# Nanobody variants against a molybdopterin synthase sulfur carrier subunit

The target is the molybdopterin synthase sulfur carrier subunit from Halobacteria.

Target sequence: MHVAFVTYATIRDSIGEKRLEREFESGTTVGAALTALADEYENLGPLLFDSDGDLRPNVNVLVDEENVRNGEGPATVLSDGATVSLAPGVAGGRR

Starting nanobody, numbered sequentially rather than by an antibody scheme: EVQLVESGGGLVQPGGSLTLSCAASGFTVSTSYMAWYRQAPGKKRELVAGILSSGTILYMDSVKGRFTISRDNAKNSVYLQMNSLRAEDTAVYYCATILWDGPVVIFVWGQGTLVTVSS

Co-folded model of the target and the binder:
């Protein structure tokens, strides 16, 4: 199963590349794929996850242009040829 | 050869505790991705807890505050301490690591250890 990661801003800076392609076994979730990617790039984990291990609320994870928070979150199952976009977002609206 | 051997599963009452162990060989746990996954009947395998090579620790929301992942580098082993167990935690628990073959991410699994939470 082929997955492309497209990275933006500080996330792109931490990896050094805009686009990465990786292969995963069928049925891999976006959460599992992100843990593998964060394992490869040691500076990526703190940008994606808070000290409790949750995906930071100011990080947008899109699977095929759909934010995973609108669905099953990290449990979203990836399909072959999926594109995962990783972007820092605006922190939860202005107040 | 990379091998993972889980142990410590069993039958436990709701609210009880178990400690799962994963003995690793063929690689060094202290600098590796190590994780626990589980698969309940009729469900897909899901991440429970992990330790990244960086030392970052992750938990799924439903186990936070109840489960603790740890490692013992001298024994080349990873543990999952499970407290306040619930019926929904009933599953086969698998220890996992990853290997890289260029862009290919290969998950290596142990044989699994069954945890049954039932009164």
């Amino acid at each position: 199963m082929h997955v492309a990661f497209v990275t933006y801003a500080t996330i792109r800076d931490s990896i050094g590349e805009k686009r990465l392609e990786r292969e995963f076994e069928s049925g891999t979730t976006v959460g599992a794929a992100l843990t593998a990617l964060a394992d490869e790039y040691e500076n990526l984990g703190p940008l994606l996850f808070d000290s409790d291990g949750d995906l930071r609320p100011n990080v947008n994870v899109l699977v095929d242009e759909e934010n995973v928070r609108n669905g099953e979150g990290p449990a979203t199952v990836l399909s072959d040829g999926a594109t995962v976009s990783l972007a820092p977002g605006v922190a939860g609206g202005r107040r | 050869e990379v091998q993972l051997v889980e142990s410590g599963g069993g039958l436990v009452q709701p609210g009880g505790s178990l400690t799962l162990s994963c003995a690793a060989s063929g690689f060094t746990v202290s600098t590796s991705y190590m994780a626990w996954y589980r698969q309940a009947p009729g469900k897909k395998r899901e991440l429970v807890a992990g330790i990244l090579s960086s030392g970052t620790i992750l938990y799924m929301d439903s186990v936070k505050g109840r489960f603790t992942i740890s490692r013992d580098n001298a024994k080349n082993s990873v543990y999952l301490q499970m407290n306040s167990l619930r019926a929904e935690d009933t599953a086969v628990y698998y220890c996992a690591t990853i290997l890289w073959d260029g862009p290919v991410v290969i998950f290596v699994w142990g044989q699994g250890t069954l945890v049954t939470v039932s009164s």

All structures and effects on binding are computed judgments about a modelled interface, not measurements.

Candidate 1. With isoleucine 57 to arginine in the nanobody's CDR2, predicted engagement of the target wanes. Ile57 only grazes target Gly53, and the arginine variant cannot be placed reliably on the target. So marginal a contact does little to explain the loss. The starting design remains the parent sequence.

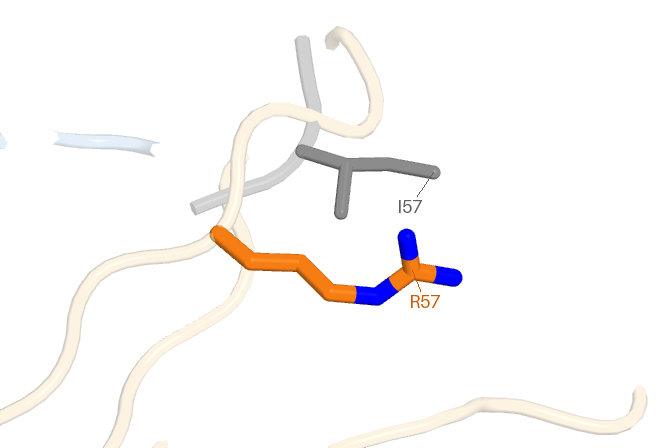
Isoleucine 57 to arginine, with the old side chain gray and the new one orange; target residues, blue in close-ups, are too distant to be drawn here. The close-ups each come from a single predicted structure, whose polar contacts are dashed; the text counts only contacts that most of the models share.

Candidate 2. The expected effect on affinity of tryptophan 100 to lysine, proline 103 to glutamate and valine 104 to arginine, all in CDR3, is beneficial. Trp100 lies against target Arg22, Ala36 and Glu40, whereas Lys100 touches Glu40 and forms a salt bridge with Asp39, plausibly a better match for this acidic patch. Glu103 keeps the backbone hydrogen bond to target Glu23 and, along with binder Val105, now touches Arg22, although it sits near the like charge of Glu21. Position 104 still rests on Glu23. The mutations share the credit and are all carried forward.

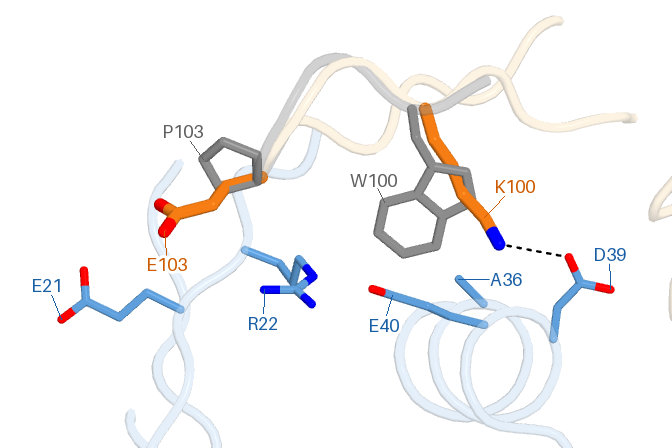
Tryptophan 100 to lysine and proline 103 to glutamate, with target Glu21, Arg22, Ala36, Asp39 and Glu40.

Candidate 3. The arginine 104 to lysine variant is predicted to bind about as well as the parent sequence. Either side chain lies against target Glu23 without forming a salt bridge, so the choice of basic group seems to matter little. Arg104 stays.

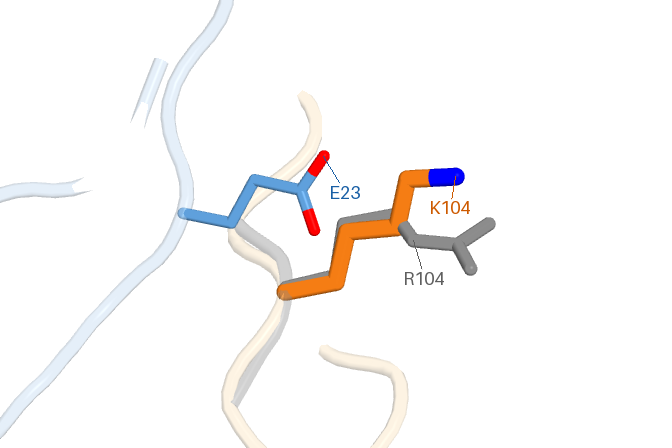
Arginine 104 to lysine, beside target Glu23.

Candidate 4. For leucine 58 to valine in CDR2 with arginine 104 to valine, the computed outcome is improved engagement. The shorter Val58 keeps target Thr35 and Phe49 but lets go of Gly53. Binder Tyr59 now makes a backbone hydrogen bond with that glycine, and binder Thr56 reaches target Gly45, as though less bulk lets CDR2 settle closer. Val104 covers target Glu23 as the arginine does. Both mutations enter the parent sequence, their separate contributions unresolved.

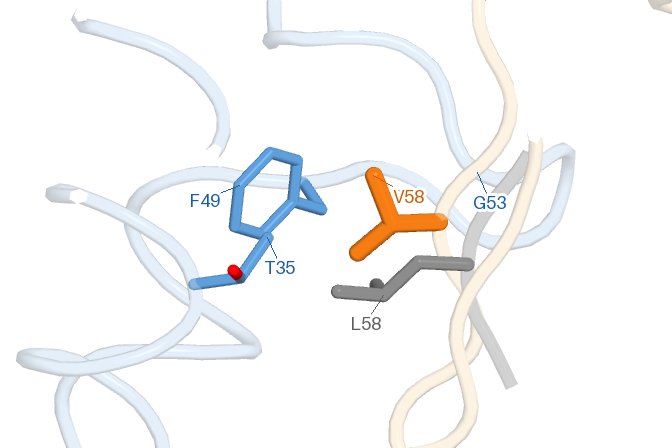
Leucine 58 to valine, with target Thr35, Phe49 and Gly53.

Candidate 5. Tyrosine 33 to phenylalanine, serine 53 to arginine and lysine 100 to arginine give a binder predicted to be far looser than the parent sequence. In CDR1, Phe33 still contacts target Thr35 and Asp39 but lacks the hydroxyl that hydrogen-bonds to Thr35. Both arginines form salt bridges with target Asp39, which in the current parent is hydrogen-bonded by Ser53 and only brushed by Lys100. The missing hydroxyl could be the cost, as could crowding two large cations around one carboxylate. None is kept.

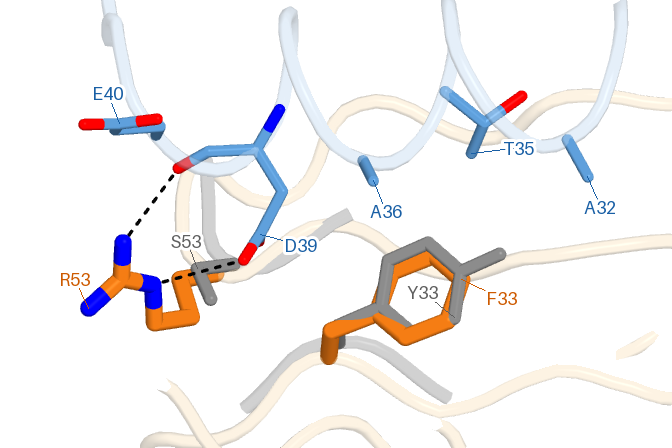
Tyrosine 33 to phenylalanine and serine 53 to arginine, with target Ala32, Thr35, Ala36, Asp39 and Glu40.

Candidate 6. Built into the parent sequence, serine 54 to arginine and valine 105 to lysine greatly loosen predicted binding. Ser54 hardly reaches target Glu42, but Val105 sits against target Arg22 and Phe24 and pairs its backbone with Glu23. The variant has no dependable pose and is dropped. A flexible, charged lysine may be a poor substitute for a strand-favoring valine, though Arg54 could also contribute.

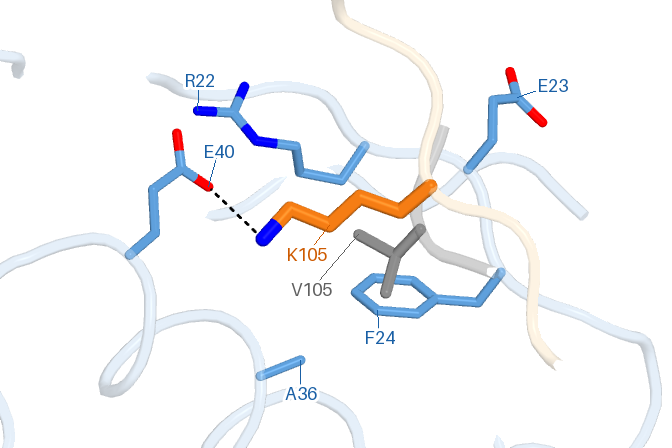
Valine 105 to lysine, with target Arg22, Glu23, Phe24, Ala36 and Glu40.

Candidate 7. With isoleucine 98 to alanine, lysine 100 to arginine and valine 104 to arginine, modelled engagement falls sharply. In the parent sequence, Ile98 rests on Ala36 and Asp39 of the target helix, Lys100 skims the same helix, and Val104 touches target Glu23. Alanine would plausibly leave a gap in that packing, but with three mutations and no trustworthy complex, the cause stays open. The parent stands.

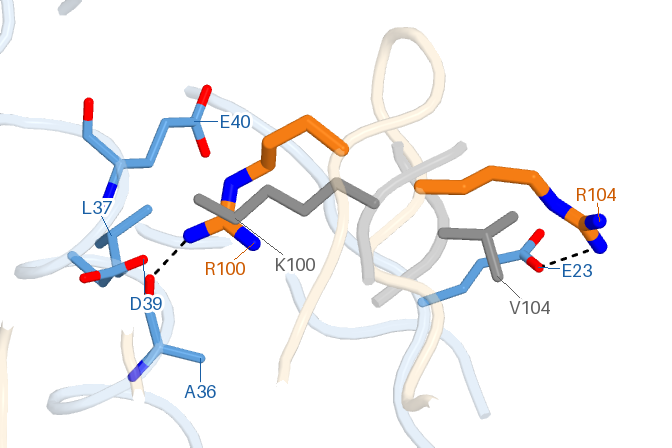
Lysine 100 to arginine and valine 104 to arginine, with target Glu23, Ala36, Leu37, Asp39 and Glu40.

Candidate 8. The predicted effect on affinity of tyrosine 33 to arginine, leucine 52 to isoleucine and serine 54 to methionine is strongly detrimental. Tyr33 and Leu52 converge on target Thr35, also touching Asp39 and Ala38 respectively, while Ser54 is peripheral. The variant's placement is uncertain, so I can only suspect that reshaping both neighbors of Thr35 spoils the fit to the helix. The set is discarded.

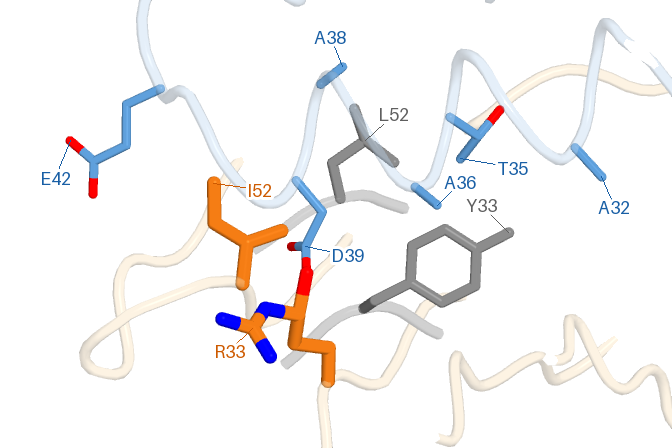
Tyrosine 33 to arginine and leucine 52 to isoleucine, with target residues including Thr35, Ala38 and Asp39.

Candidate 9. The phenylalanine 107 to leucine variant is modelled as a severely compromised binder. Phe107, in CDR3, lies against target Phe24 and Glu25, and with leucine no convincing binding mode emerges. Here a single mutation is responsible. Leucine is also hydrophobic, which suggests that the site needs the reach and flat face of the ring. Phe107 is retained.

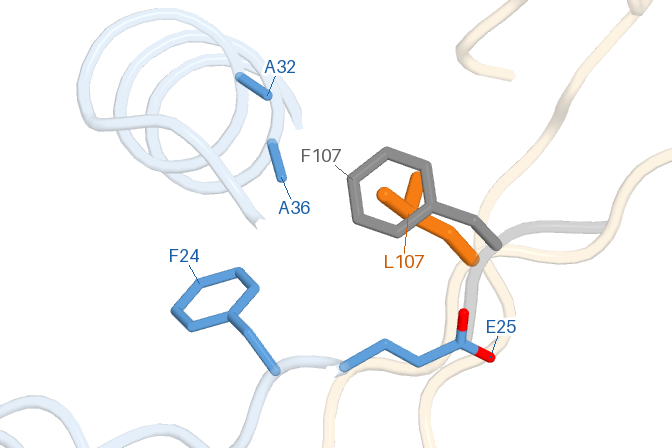
Phenylalanine 107 to leucine, with target Phe24, Glu25, Ala32 and Ala36.

Candidate 10. For lysine 100 to arginine alone, the predicted outcome is an improvement in engagement. Where lysine only skims the target helix, arginine forms salt bridges with Asp39 and Glu40 and hydrogen-bonds to the Ala36 backbone. Its broad guanidinium group can serve several acceptors at once, apparently outweighing the nearby positive charge of target Arg22. Binder Glu103 also escapes the like charge of target Glu21, while Val105 loses touch with Arg22. Arg100 is carried forward, and the losses in candidates 5 and 7 now point to its companion mutations or to those combinations.

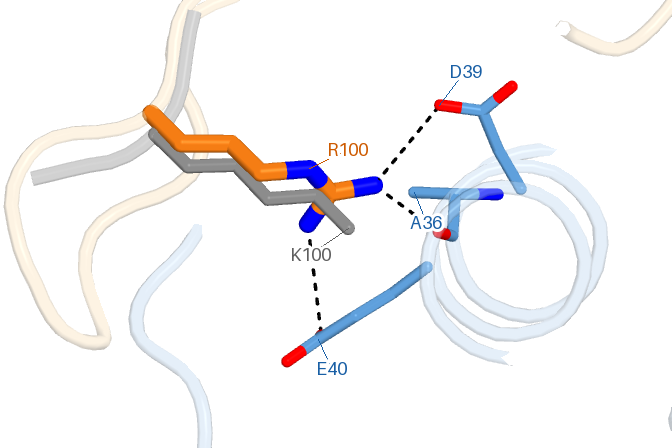
Lysine 100 to arginine, with target Ala36, Asp39 and Glu40.

Candidate 11. Tyrosine 33 to aspartate, glutamate 103 to aspartate and phenylalanine 107 to serine yield a binder expected to be much looser than the parent sequence. The rings that cover target Thr35 and Phe24 are gone, and the acid beside target Arg22 is shorter. Asp33 might also repel target Asp39, but the modelled complex is too uncertain to show this. Nothing is carried over.

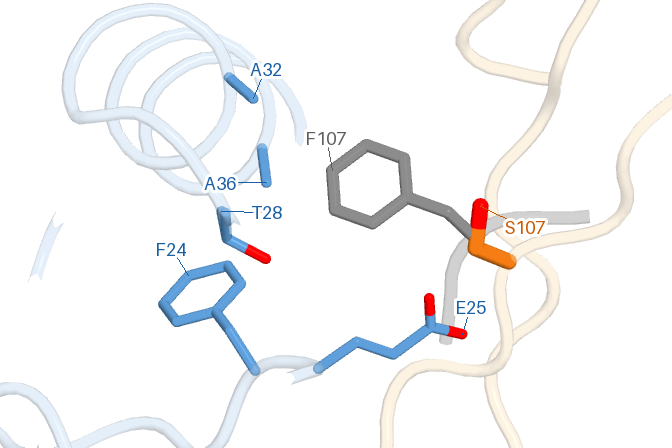
Phenylalanine 107 to serine, overlaid on the parent's pose, with target Phe24, Glu25, Thr28, Ala32 and Ala36.

Candidate 12. Introduced together, serine 54 to histidine, isoleucine 57 to tyrosine and isoleucine 106 to tyrosine tighten predicted binding. His54 leans on target Glu42, which serine scarcely reaches, and hydrogen-bonds to the Asp39 backbone. Tyr57 brushes target Phe49 and Asp50 as well as Gly53, and position 106 has no stable contact before or after. His54 makes the most visible new interactions, but that does not establish it as the cause. All three join the parent sequence.

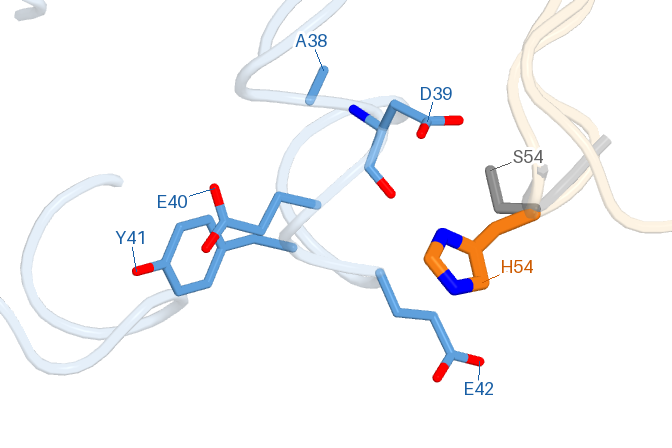
Serine 54 to histidine, with target Ala38 through Glu42.

Candidate 13. With leucine 52 to tyrosine, computed engagement weakens. The ring keeps target Ala38 and Asp39 but loses Thr35, and binder Tyr33 loses its hydrogen bond to that threonine. Framework Tyr37 and Lys44 also part from target Ala32 and Val77. Although binder Ser53 and His54 gain hydrogen bonds to the target backbone, the larger residue seems to shift the nanobody off its seat. Leu52 stays.

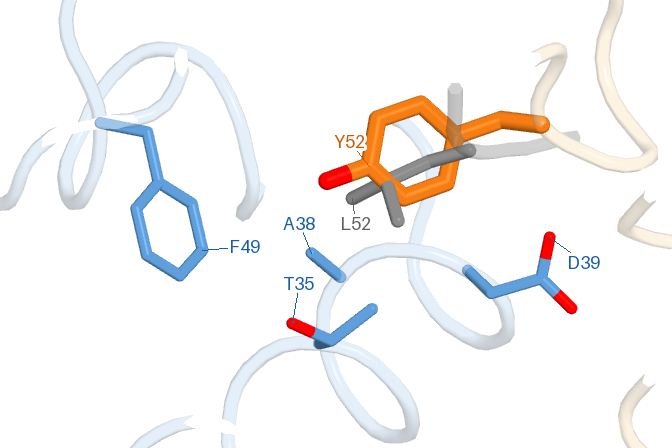
Leucine 52 to tyrosine, with target Thr35, Ala38, Asp39 and Phe49.

Candidate 14. The expected effect on affinity of tyrosine 33 to phenylalanine, tyrosine 59 to phenylalanine and valine 104 to tyrosine is a large loss. Positions 59 and 104 keep their contacts with target Gly53 and Glu23, but Phe33 cannot hydrogen-bond to Thr35. Binder Tyr37, Leu52 and Phe107 lose target Ala32, Thr35 and Phe24 respectively, while Tyr106 picks up Glu25. The parallel with candidate 5 casts suspicion on the missing Tyr33 hydroxyl, though neither candidate isolates it. The parent sequence is unchanged.

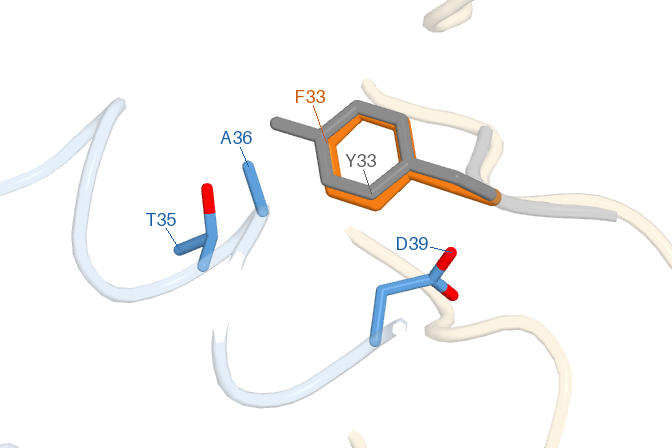
Tyrosine 33 to phenylalanine, with target Thr35, Ala36 and Asp39.

Candidate 15. The variant with tyrosine 59 to lysine, glutamate 103 to aspartate and phenylalanine 107 to methionine is predicted to be a much poorer binder. Lys59 and Asp103 preserve the backbone bonds to target Gly53 and Glu23, and Asp103 even adds a salt bridge with Arg22. Met107, however, trades the ring's packing against target Phe24, Glu25 and Ala32 for a backbone hydrogen bond to Glu25, and binder Trp109 loses its own bond to that glutamate. Given candidate 9, the missing ring is the likeliest cause. These mutations are set aside.

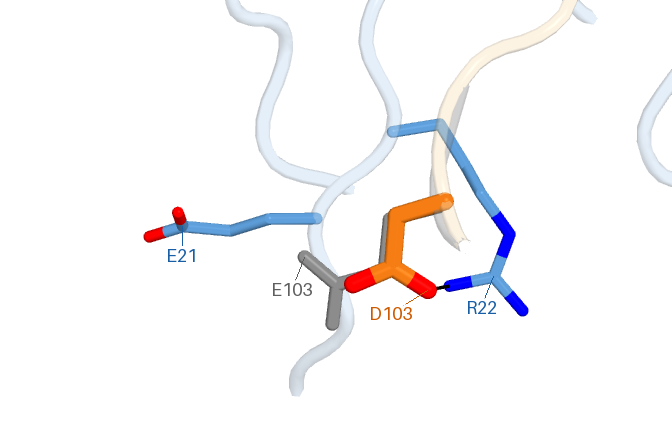
Glutamate 103 to aspartate, with target Glu21 and Arg22.

Candidate 16. For arginine 100 to lysine, valine 104 to leucine and phenylalanine 107 to tyrosine, the modelled outcome is a steep loss of engagement. There is no reliable pose from which to read new contacts. Lysine presumably gives back the gain at target Asp39 and Glu40, and a hydroxyl at 107 may fit poorly near target Phe24 and Ala32. The role of Leu104 cannot be separated out. The parent sequence holds.

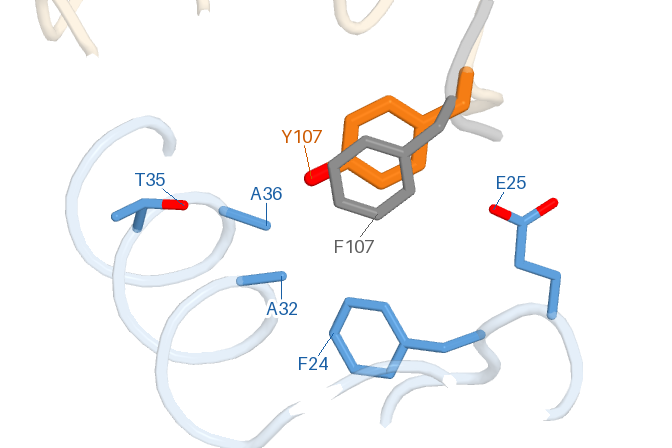
Phenylalanine 107 to tyrosine, overlaid on the parent's pose, with target Phe24, Glu25, Ala32, Thr35 and Ala36.

Candidate 17. Histidine 54 to serine gives a binder expected to be on par with the parent sequence. Serine gives up the hydrogen bond to the target's Asp39 backbone and most of the contact with Glu42, while binder Met60 gains a contact with target Pro74. The histidine therefore looks dispensable, and the gain in candidate 12 may owe more to Tyr57 or Tyr106, although their contacts do not show how. His54 is kept.

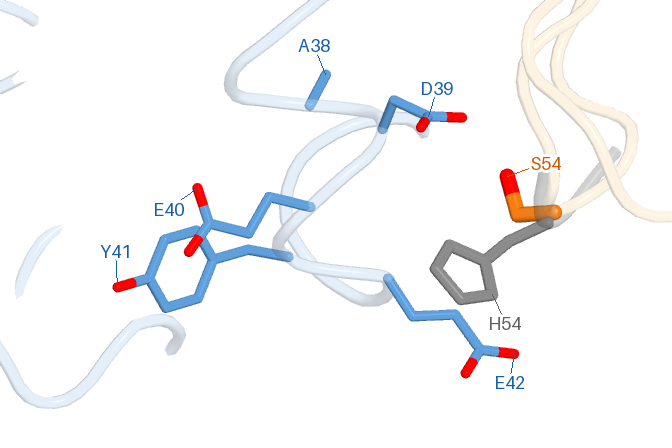
Histidine 54 to serine, with target Ala38 through Glu42.

The best design overall is candidate 12, which has a confidently modelled interface and is predicted to bind far better than the start. It differs from the starting nanobody at His54, Tyr57, Val58, Arg100, Glu103 and Tyr106.

Final sequence: EVQLVESGGGLVQPGGSLTLSCAASGFTVSTSYMAWYRQAPGKKRELVAGILSHGTYVYMDSVKGRFTISRDNAKNSVYLQMNSLRAEDTAVYYCATILRDGEVVYFVWGQGTLVTVSS

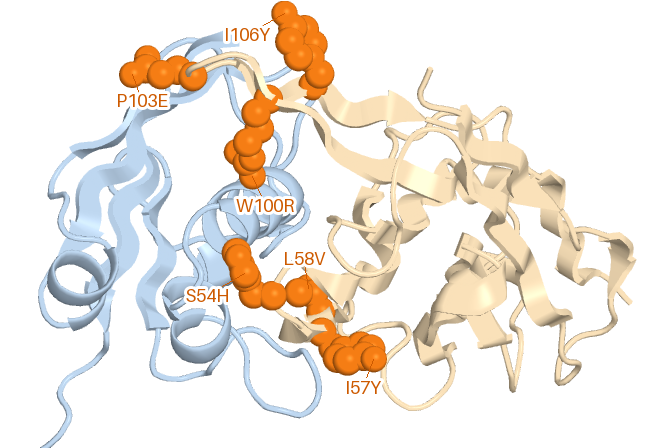
The whole final complex, with the target pale blue, the binder pale orange and side chains that differ from the start as orange spheres.

The predictions favor a binder that fits closely against the target helix from Ala32 to Glu40 and answers its acidic end with arginine at position 100. Around target Thr35, they favor tyrosine at binder position 33, probably for its hydroxyl, and modest aliphatic side chains at 52 and 58, with Ile98 covering target Ala36. Along the target's Arg22 to Phe24 strand, the preferred designs pair backbone to backbone through binder Glu103 and Val105 and set Phe107 against Phe24. Every replacement tried for that phenylalanine, alone or in combination, comes with a large predicted loss.

There is more latitude at binder position 54, where serine and histidine are comparable, and at 104, where valine and arginine both appear in improved designs. The predictions argue against a bulky ring at 52, arginine at 57 and, less certainly, a charge at 105 or a smaller residue at 98. Although the target surface is acidic, they do not reward positive charge indiscriminately, and new salt bridges do not rescue variants that give up the Tyr33 hydrogen bond or the Phe107 packing.